Engineer: The target is sorcin, a vertebrate calcium-binding protein: MVQRDMSGTLGFNEFKELWAVLNGWRQHFINFDSDRSGTVDPQELQKALTTMGFRLSPQAVTAVAKRYSTHGKITFDDYIACCVKLRALTDSFRRRDTSQQGVVNFPVDAFIQCVMSI

The starting binder is an antibody Fv: VH: EVQLVESGGGLVQPGGSLRLSCAASGFTFSSFDMNWVRQAPGKGLEWVGQIDNKAYDGTTHYAESVKGRFTISRDDSKNSLYLQMNSLKTEDTAVYYCARVAWPYDQGLDYWGQGTTVTVSS VL: DIVMTQTPLSLSVTPGQPASISCKSSQSLINYSGKSNLNWVLQKPGQSPQRLIYEASNRFSGVPDRFSGSGSGTDFTLKISRVEAEDVGVYYCMQSLLPVTFGQGTKLEIK

This is the structural model for those sequences.
């Protein structure tokens, strides 16, 4: 599922940048779909995410793989949904990390708004 | 001011062992990934490995040329990074640098130490 | 491993003239956010490496604006608009996805 900008004012350049990102994600999936099944297993997902520079602890990878697996496999659609979610979470965190410490203090309401809007 | 100071270099025989240290200051050490990079005499830069920060359980990553022989560790209470080098070979002769991974979203190396020299020869 | 190829490997420049260094990666360096994980590092004679450019085009703190980086994906360029004596050294491109890899280096000399 492709991330949707709710503003209705997504610029042409912003849309082109999004398509470039999606194409990069697609290429990584193809590179790790070793049996050309249209699915990857959790280990292949982990490698794809890491190769793209998503920074995830072992515990986070396990949680992500569980959330996006169906019968031990991750479809292309699940993989795209996963990447969209991870990017949105990272971008929201990064925007609030104004001191560039890798740590953000979230008021409870702001945290709920952030998580629920993505 | 960010500072990184390597120490522990020296002369060692092939097959020997050596432990390098990197003392860090001027930043919250436990929040940053750290790297070792080396440079053989007259050669370019070669990545040795990385140790992740505390939030990522200090997971280590190694270049194929050193896997199984080198071990990276850190002591966040002492703001120190270590490189344990075992089964040393003459091709491990180099200046060894520690370097900090920039802010978590920019994964390059922003600050480098001054280096410590390791010479492996008979 | 992503192979980084620099050209030229050596460059001799008259002071005040421009210089251009090319770096090509064997794979796309575009990360999850759409930025390229390409860095430029300078090692001056007798010194440790220092960061110049990150994310292909961003100058690190304290780097003069005569240095500029460009490119995306697999093809990258570092330009020095007017070379000065203090710019001598070896320039490395470096990609920061694990495992980290470096180009062979380009030695810049004043002629």
């Amino acid at each position: 599922m492709v991330q949707r900008d709710m503003s209705g004012t997504l610029g042409f350049n912003e849309f082109k940048e999004l398509w470039a990102v999606l194409n990069g994600w697609r290429q990584h999936f193809i590179n790790f779909d070793s049996d050309r099944s249209g699915t990857v297993d959790p280990q292949e997902l982990q490698k794809a995410l890491t190769t793209m520079g998503f920074r995830l602890s072992p515990q986070a990878v396990t949680a992500v793989a569980k959330r996006y697996s169906t019968h031990g496999k991750i479809t292309f659609d699940d993989y795209i949904a996963c990447c969209v979610k991870l990017r949105a979470l990272t971008d929201s965190f990064r925007r609030r990390d104004t001191s560039q410490q890798g740590v953000v203090n979230f008021p409870v309401d702001a945290f709920i708004q952030c998580v629920m809007s993505i | 001011e960010v500072q990184l100071v390597e120490s522990g270099g020296g002369l060692v025989q092939p097959g020997g062992s050596l432990r390098l240290s990197c003392a860090a200051s001027g930043f919250t050490f436990s929040s940053f990934d750290m790297n070792w990079v080396r440079q053989a005499p007259g050669k370019g830069l070669e990545w040795v490995g990385q140790i992740d920060n505390k939030a990522y359980d200090g997971t280590t990553h190694y270049a194929e040329s050193v896997k199984g022989r080198f071990t990276i560790s850190r002591d966040d209470s002492k703001n120190s990074l270590y490189l344990q080098m075992n089964s040393l070979k003459t091709e491990d002769t180099a200046v060894y640098y520690c370097a900090r991974v920039a802010w978590p979203y920019d994964q390059g190396l922003d600050y480098w130490g001054q280096g410590t020299t390791v010479t492996v020869s008979s | 491993d992503i192979v980084m190829t620099q050209t030229p490997l050596s460059l001799s420049v008259t002071p005040g003239q421009p210089a251009s260094i090319s770096c090509k990666s064997s794979q796309s360096l575009i990360n999850y956010s759409g930025k390229s994980n390409l860095n430029w590092v300078l090692q001056k004679p007798g010194q440790s490496p220092q960061r110049l450019i990150y994310e292909a085009s961003n100058r690190f703190s304290g780097v003069p604006d005569r240095f500029s980086g460009s490119g995306s994906g697999t093809d990258f360029t570092l330009k020095i608009s007017r070379v000065e004596a203090e710019d001598v050294g070896v320039y490395y491109c470096m990609q920061s996805l694990l495992p980290v890899t470096f180009g062979q280096g380009t030695k810049l000399e004043i002629k």

Where does it sit?

Analyst: Across helices and loops, around sorcin's Met52 to Ser57 and Arg87 to Asp97. Sorcin residues have no prefix, while H: and L: mark the antibody's heavy and light chains, each numbered sequentially. Every structure and binding verdict here comes from computation rather than experiment.

Engineer: What happens with H:p.Gln107Asn and L:p.Tyr32Ser?

Analyst: H:Gln107 hydrogen-bonds to Gly53's backbone. L:Tyr32 lies against Gly53, Phe54 and Thr90, its backbone bonding to Trp25, Met52 and Arg87. The predicted effect is strongly negative, with no reliable pose. Shortening either side chain may be responsible.

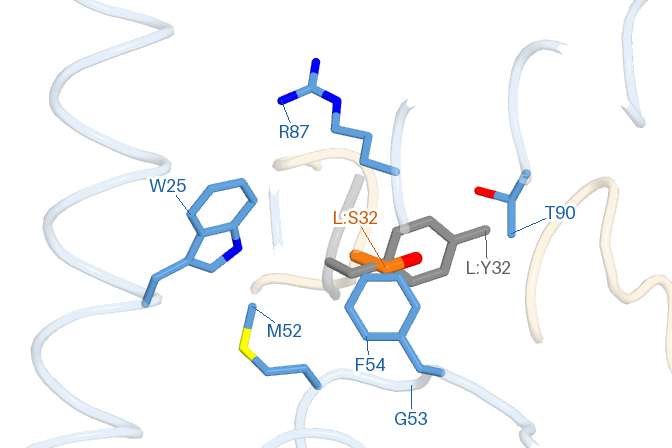
L:p.Tyr32Ser, old side chain gray and new orange, with sorcin's Trp25, Met52, Phe54 and Arg87 in blue. In every panel, a dashed line is a polar contact in that particular model; the text follows the consensus of the predictions, so the two can differ.

Engineer: And H:p.Asp57His with H:p.Tyr105His?

Analyst: H:Asp57 grazes Gln59, while H:Tyr105 rests on Arg94 and hydrogen-bonds to Asp97. This mutant is predicted to weaken binding and cannot be placed confidently. Histidine may be too short to reach Asp97.

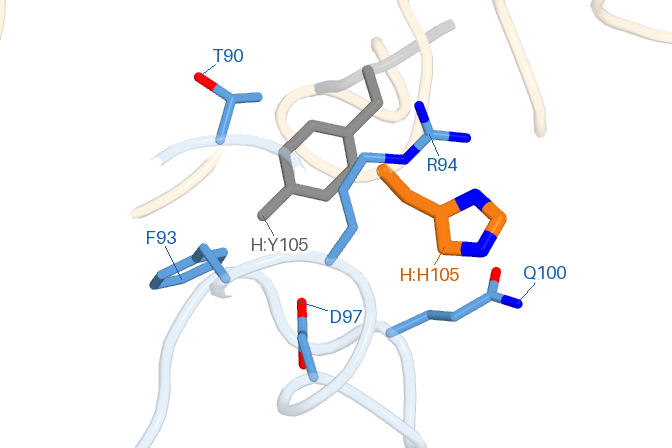
H:p.Tyr105His beside sorcin's Arg94 and Asp97.

Engineer: What about H:p.Asp52Ser with L:p.Ser33Gly?

Analyst: H:Asp52 forms a salt bridge with Arg55, and L:Ser33's backbone bonds to Arg87. By the model, the mutant is less likely to bind. Its pose is uncertain, but removing a charge partner of Arg55 is a plausible cost.

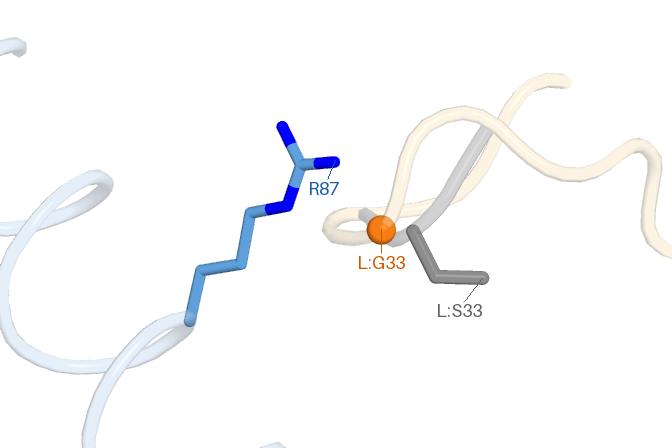
L:p.Ser33Gly near sorcin's Arg87.

Engineer: How do H:p.Ser31Phe and H:p.Tyr56Asp fare?

Analyst: H:Ser31 just reaches Gln101. H:Tyr56 covers Arg55, Leu56 and Ser57 and bonds to Arg55's backbone. The predicted effect is negative, without a dependable pose. Aspartate probably cannot cover that loop as a ring does, though the added phenylalanine could also matter.

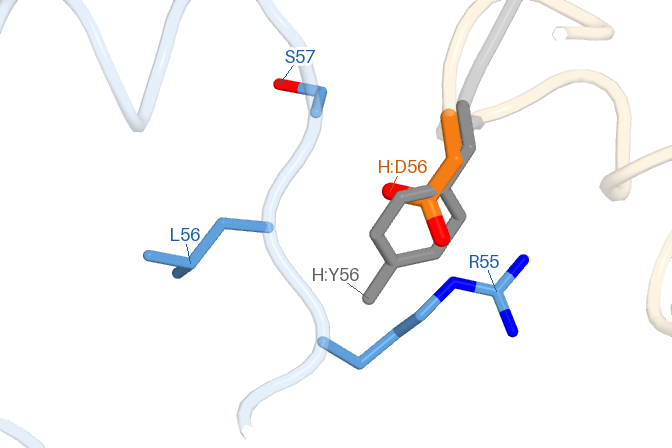
H:p.Tyr56Asp laid onto the earlier design's pose, with sorcin's Arg55, Leu56 and Ser57.

Engineer: And H:p.Asp33Lys with L:p.Tyr32Met?

Analyst: H:Asp33 makes another salt bridge to Arg55, and L:Tyr32 sits against Phe54 and its neighbours. The pair is predicted to weaken binding. No trustworthy pose emerges, but lysine beside arginine suggests charge repulsion.

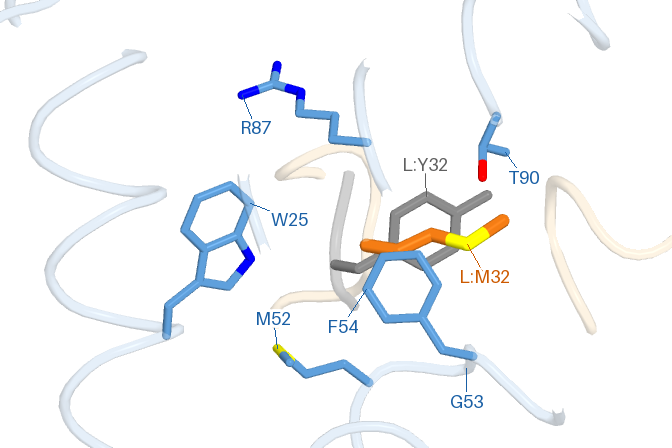
L:p.Tyr32Met among sorcin's Trp25, Met52, Phe54 and Arg87.

Engineer: What do L:p.Asn31Gln and L:p.Leu97Ile do?

Analyst: L:Asn31 only brushes Met52, and L:Leu97 skims Thr51, Met52 and Gly53. The predicted effect is positive, so this mutant replaces the start as the working design. L:Gln31 hydrogen-bonds to the backbones of Thr51 and Gly53 and leans on Met52, while L:Ile97 settles against Thr51. H:Phe32 gains contact with Gln101, and H:Pro104 loses Gly102. Glutamine's extra methylene probably brings its amide within bonding range, although either replacement could supply the gain.

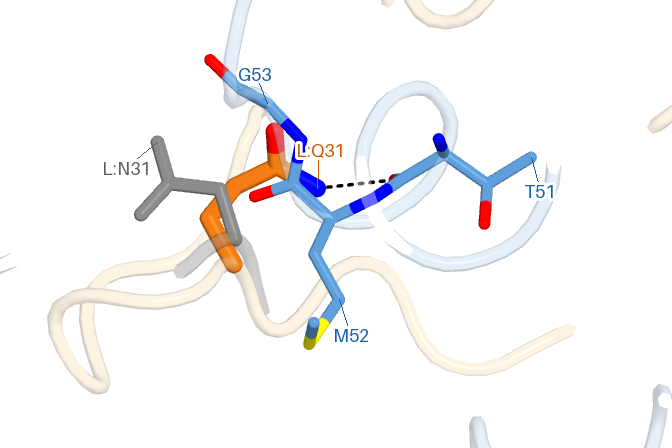
L:p.Asn31Gln alongside sorcin's Thr51, Met52 and Gly53.

Engineer: From there, what about H:p.Tyr105Lys with L:p.Gly34Tyr?

Analyst: H:Tyr105 engages Arg94 and Asp97, while L:Gly34 scarcely meets Val21. The model finds this mutant far less likely to bind and gives no firm pose. Lysine might repel Arg94, and a ring might not fit where glycine sits.

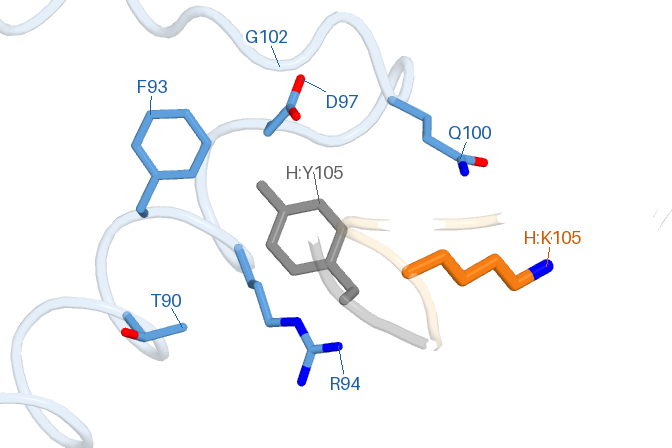
H:p.Tyr105Lys with sorcin's Arg94, Asp97 and Gln100.

Engineer: And H:p.Trp103Ser alone?

Analyst: H:Trp103, in CDR-H3, lies against Arg55. The replacement is predicted to strengthen binding and joins the working design. H:Ser103 contacts Gln100, H:Pro104 meets Gln101, and H:Ser31 hydrogen-bonds to Gln101. H:Gln107 loses its packing against Gly53 and Arg55, and L:Glu55 its salt bridge to Arg94. Removing bulk seems to let the heavy chain settle against the Gln100 loop, outweighing those losses.

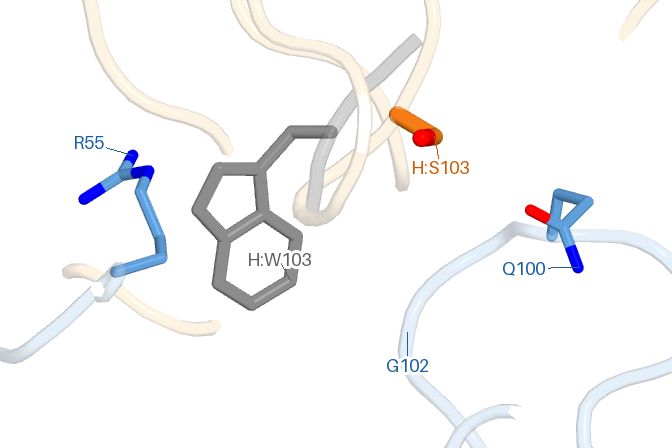
H:p.Trp103Ser near sorcin's Arg55, Gln100 and Gly102.

Engineer: What follows from L:p.Ile30Thr and L:p.Ser33Ile?

Analyst: L:Ile30 rests on Gly24, with a backbone bond to His28. L:Ser33 now only grazes Val21 and Arg87. Here the predicted effect is negative. L:Thr30 hardly reaches His28, and L:Ile33 makes only glancing contacts. L:Tyr32 gains a backbone bond to Arg87, but H:Pro104 leaves Arg55. The looser hold on Gly24 and His28 may contribute.

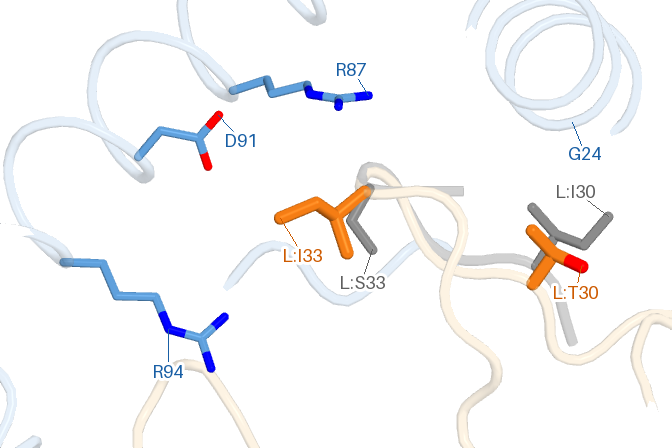
L:p.Ile30Thr and L:p.Ser33Ile with sorcin's Gly24, Arg87, Asp91 and Arg94.

Engineer: And H:p.Asp33Trp with L:p.Ile30Ala?

Analyst: H:Asp33 pairs with Arg55, and L:Ile30 holds Gly24 and His28. Predicted binding is about unchanged, so neither replacement is kept. H:Trp33 lies against Arg55, and L:Ala30 preserves both contacts. L:Gln27 and L:Ser28 gain hydrogen bonds to sorcin's Asn31 and Gln27 respectively, while H:Tyr56 loses its Arg55 bond and its contacts with Leu56 and Ser57. Gains and losses apparently cancel.

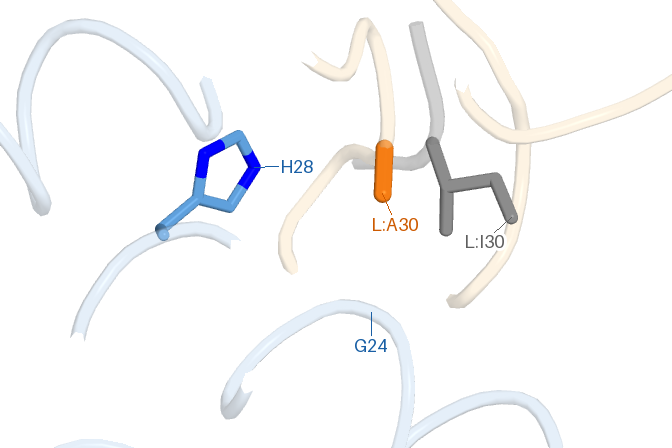
L:p.Ile30Ala beside sorcin's Gly24 and His28.

Engineer: How about H:p.Asp33Ala with H:p.Asn53Leu?

Analyst: H:Asp33 has its salt bridge to Arg55, which H:Asn53 merely brushes. Together the replacements are predicted to weaken binding. H:Ala33 scarcely reaches Arg55, H:Leu53 has no lasting contact, and H:Pro104 loses Arg55, though L:Ser33's backbone gains a bond to Arg87. Unlike tryptophan, alanine probably offers too little surface to offset the missing charge.

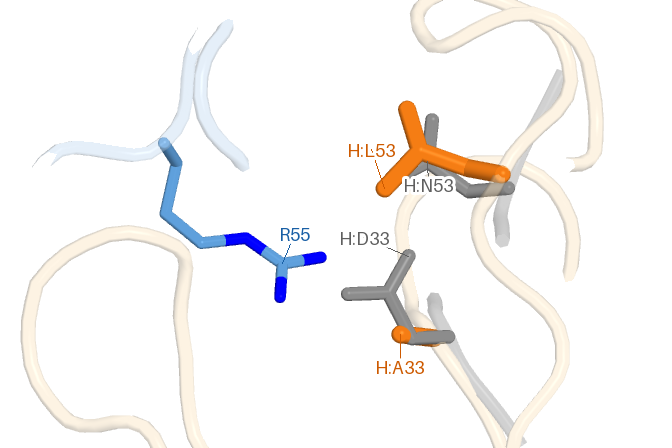
H:p.Asp33Ala and H:p.Asn53Leu near sorcin's Arg55.

Engineer: What does L:p.Ser33Ala do by itself?

Analyst: L:Ser33 lightly touches Val21 and Arg87. The predicted effect is neutral, and serine stays. Alanine still grazes Arg87, while H:Pro104 loses Gly102. The hydroxyl appears to contribute little.

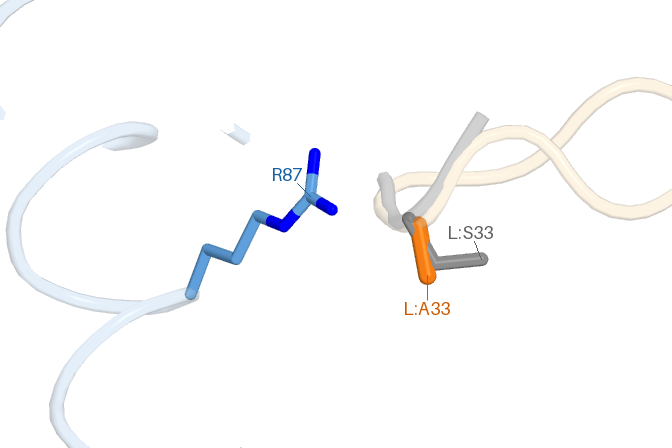
L:p.Ser33Ala next to sorcin's Arg87.

Engineer: And H:p.Ser103Trp with L:p.Tyr32Phe?

Analyst: H:Ser103 contacts Gln100. L:Tyr32 nestles among Met52, Gly53, Phe54, Arg87 and Thr90, with backbone bonds to Trp25 and Met52. This mutant is less likely to bind, by the model. The pose shifts, and L:Phe32 keeps both bonds while reaching Leu49, Cys83 and Leu86. H:Trp103 only skims Arg55 and Gly102. The light chain regains bonds to Arg87 and Arg94, but H:Ser31 loses Gln101 and H:Pro104 loses Arg55. Tryptophan probably undoes the earlier gain, leaving phenylalanine's share unclear.

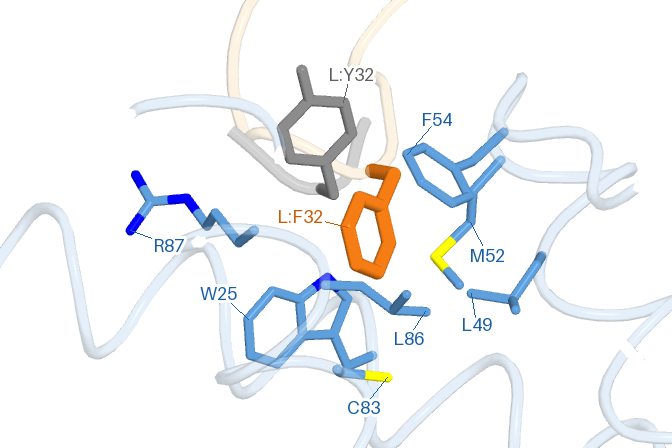
L:p.Tyr32Phe among sorcin's Trp25, Leu49, Phe54, Cys83 and Leu86.

Engineer: What about H:p.Tyr105Glu?

Analyst: H:Tyr105 spans Thr90, Arg94, Asp97 and Gln100, hydrogen-bonding to Asp97. The predicted effect is negative. H:Glu105 forms a salt bridge with Arg94, which H:Pro104 also meets, but H:Ser103 loses Gln100 and H:Pro104 loses Gln101. One charge pair seems a poor substitute for the ring's broad contact and its hydroxyl bond.

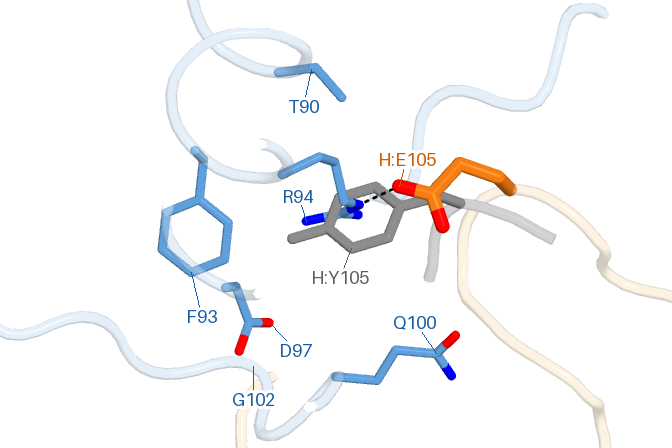
H:p.Tyr105Glu with sorcin's Thr90, Arg94, Asp97 and Gln100.

Engineer: How do H:p.Pro104Ile and L:p.Val100Thr fare?

Analyst: H:Pro104 touches Arg55, Gln101 and Gly102, while L:Val100 has no consistent contact with sorcin. By the model, this mutant is more likely to bind, and both replacements enter the working design. H:Ile104 lies against Arg55 and Gly102, and L:Thr100 still lacks a stable contact. The contacts do not explain the gain.

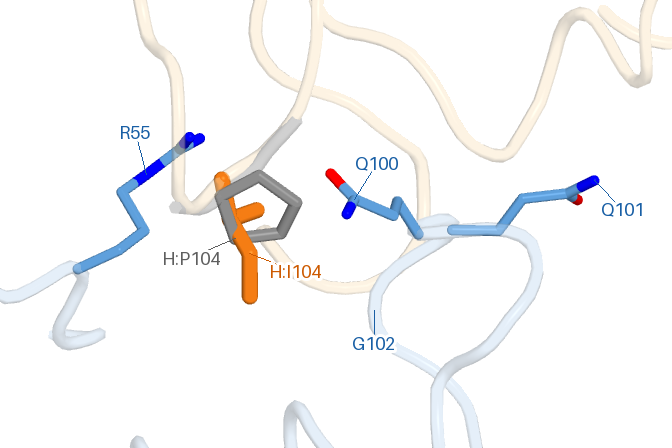
H:p.Pro104Ile near sorcin's Arg55, Gln101 and Gly102.

Engineer: And H:p.Tyr105Lys with L:p.Tyr32Phe?

Analyst: H:Tyr105 still lies along Arg94 and Asp97, and L:Tyr32 among Met52, Phe54 and Arg87. The pair is predicted to weaken binding greatly, leaving no credible pose. Both mutants carrying H:Lys105 fall sharply, which suggests trouble beside Arg94, although neither isolates it.

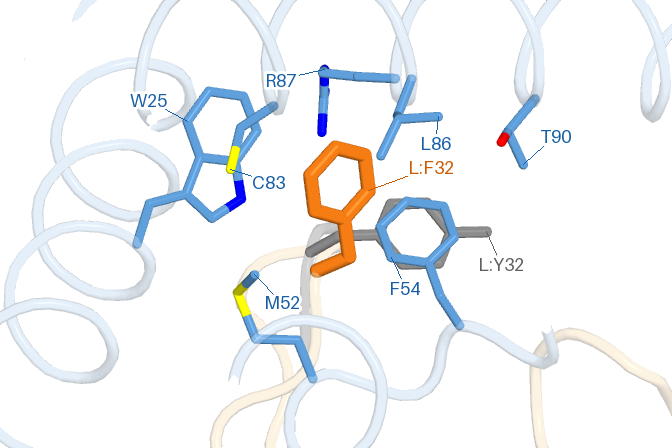
L:p.Tyr32Phe with sorcin's Trp25, Met52, Phe54 and Arg87.

Engineer: What happens with L:p.Ile30Tyr and L:p.Tyr32Leu?

Analyst: L:Ile30's backbone bonds to His28. L:Tyr32's bonds to Trp25 and Met52, with its ring against Phe54 and Thr90. The predicted effect is negative. Those bonds persist, L:Tyr30 meets Gly24 and Gln27, and L:Ser28 bonds to Gln27. L:Leu32 reaches Cys83 and Leu86 but leaves Gly53 and Thr90. Meanwhile H:Phe32 loses Gln101, and H:Tyr56 loses Leu56 and its Arg55 bond. The new light-chain contacts may come at the heavy chain's expense.

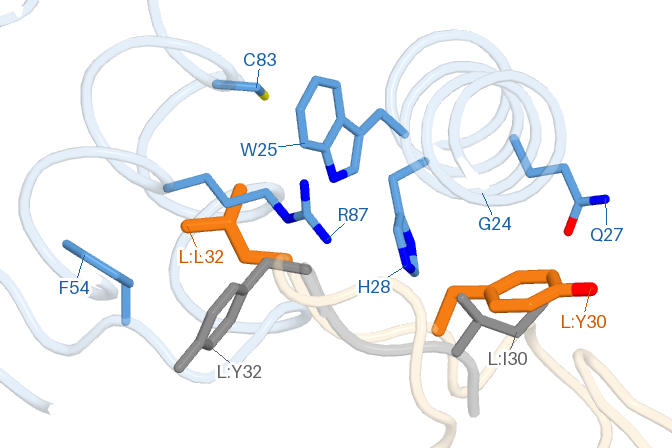
L:p.Ile30Tyr and L:p.Tyr32Leu with sorcin's Gly24, Trp25, Gln27, Phe54 and Cys83.

Engineer: Which design comes out best overall?

Analyst: The one carrying H:p.Trp103Ser, H:p.Pro104Ile, L:p.Asn31Gln, L:p.Leu97Ile and L:p.Val100Thr. By the model, it is far more likely to bind than the start, and its interface is confidently predicted.

Its sequence is: VH: EVQLVESGGGLVQPGGSLRLSCAASGFTFSSFDMNWVRQAPGKGLEWVGQIDNKAYDGTTHYAESVKGRFTISRDDSKNSLYLQMNSLKTEDTAVYYCARVASIYDQGLDYWGQGTTVTVSS VL: DIVMTQTPLSLSVTPGQPASISCKSSQSLIQYSGKSNLNWVLQKPGQSPQRLIYEASNRFSGVPDRFSGSGSGTDFTLKISRVEAEDVGVYYCMQSILPTTFGQGTKLEIK

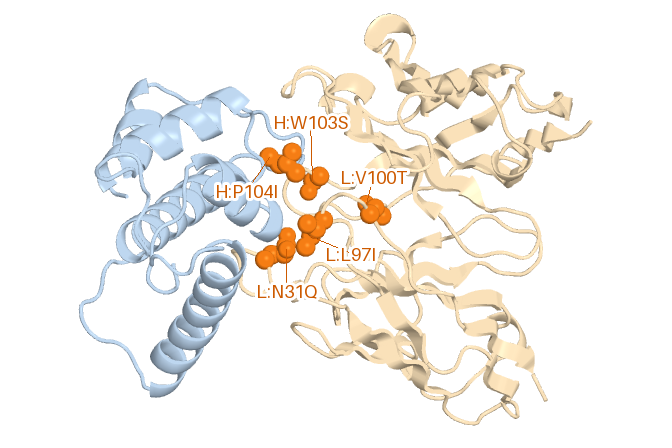
The whole final complex, with sorcin pale blue, the antibody pale orange and side chains that differ from the start as orange spheres.

Engineer: So what does sorcin want from a binder?

Analyst: The predictions favor surrounding Arg55 with the acids H:Asp33 and H:Asp52, the ring of H:Tyr56 and the aliphatic H:Ile104. Tryptophan can stand in for H:Asp33 in one pairing. The backbone from Thr51 to Gly53 suits amides long enough to reach it, L:Gln31 and H:Gln107, with L:Ile97 alongside. Two tyrosines provide broad contact: H:Tyr105 along Arg94 and Asp97, and L:Tyr32 by Phe54 and Arg87, although the latter is never changed alone. A small H:Ser103 appears to help the heavy chain meet Gln100 and Gln101.

The predictions argue against tryptophan in place of H:Ser103 and glutamate in place of H:Tyr105. Less directly, paired replacements warn against lysine facing Arg55 or Arg94, and against extra light-chain contacts that cost the heavy chain its hold on sorcin's loops.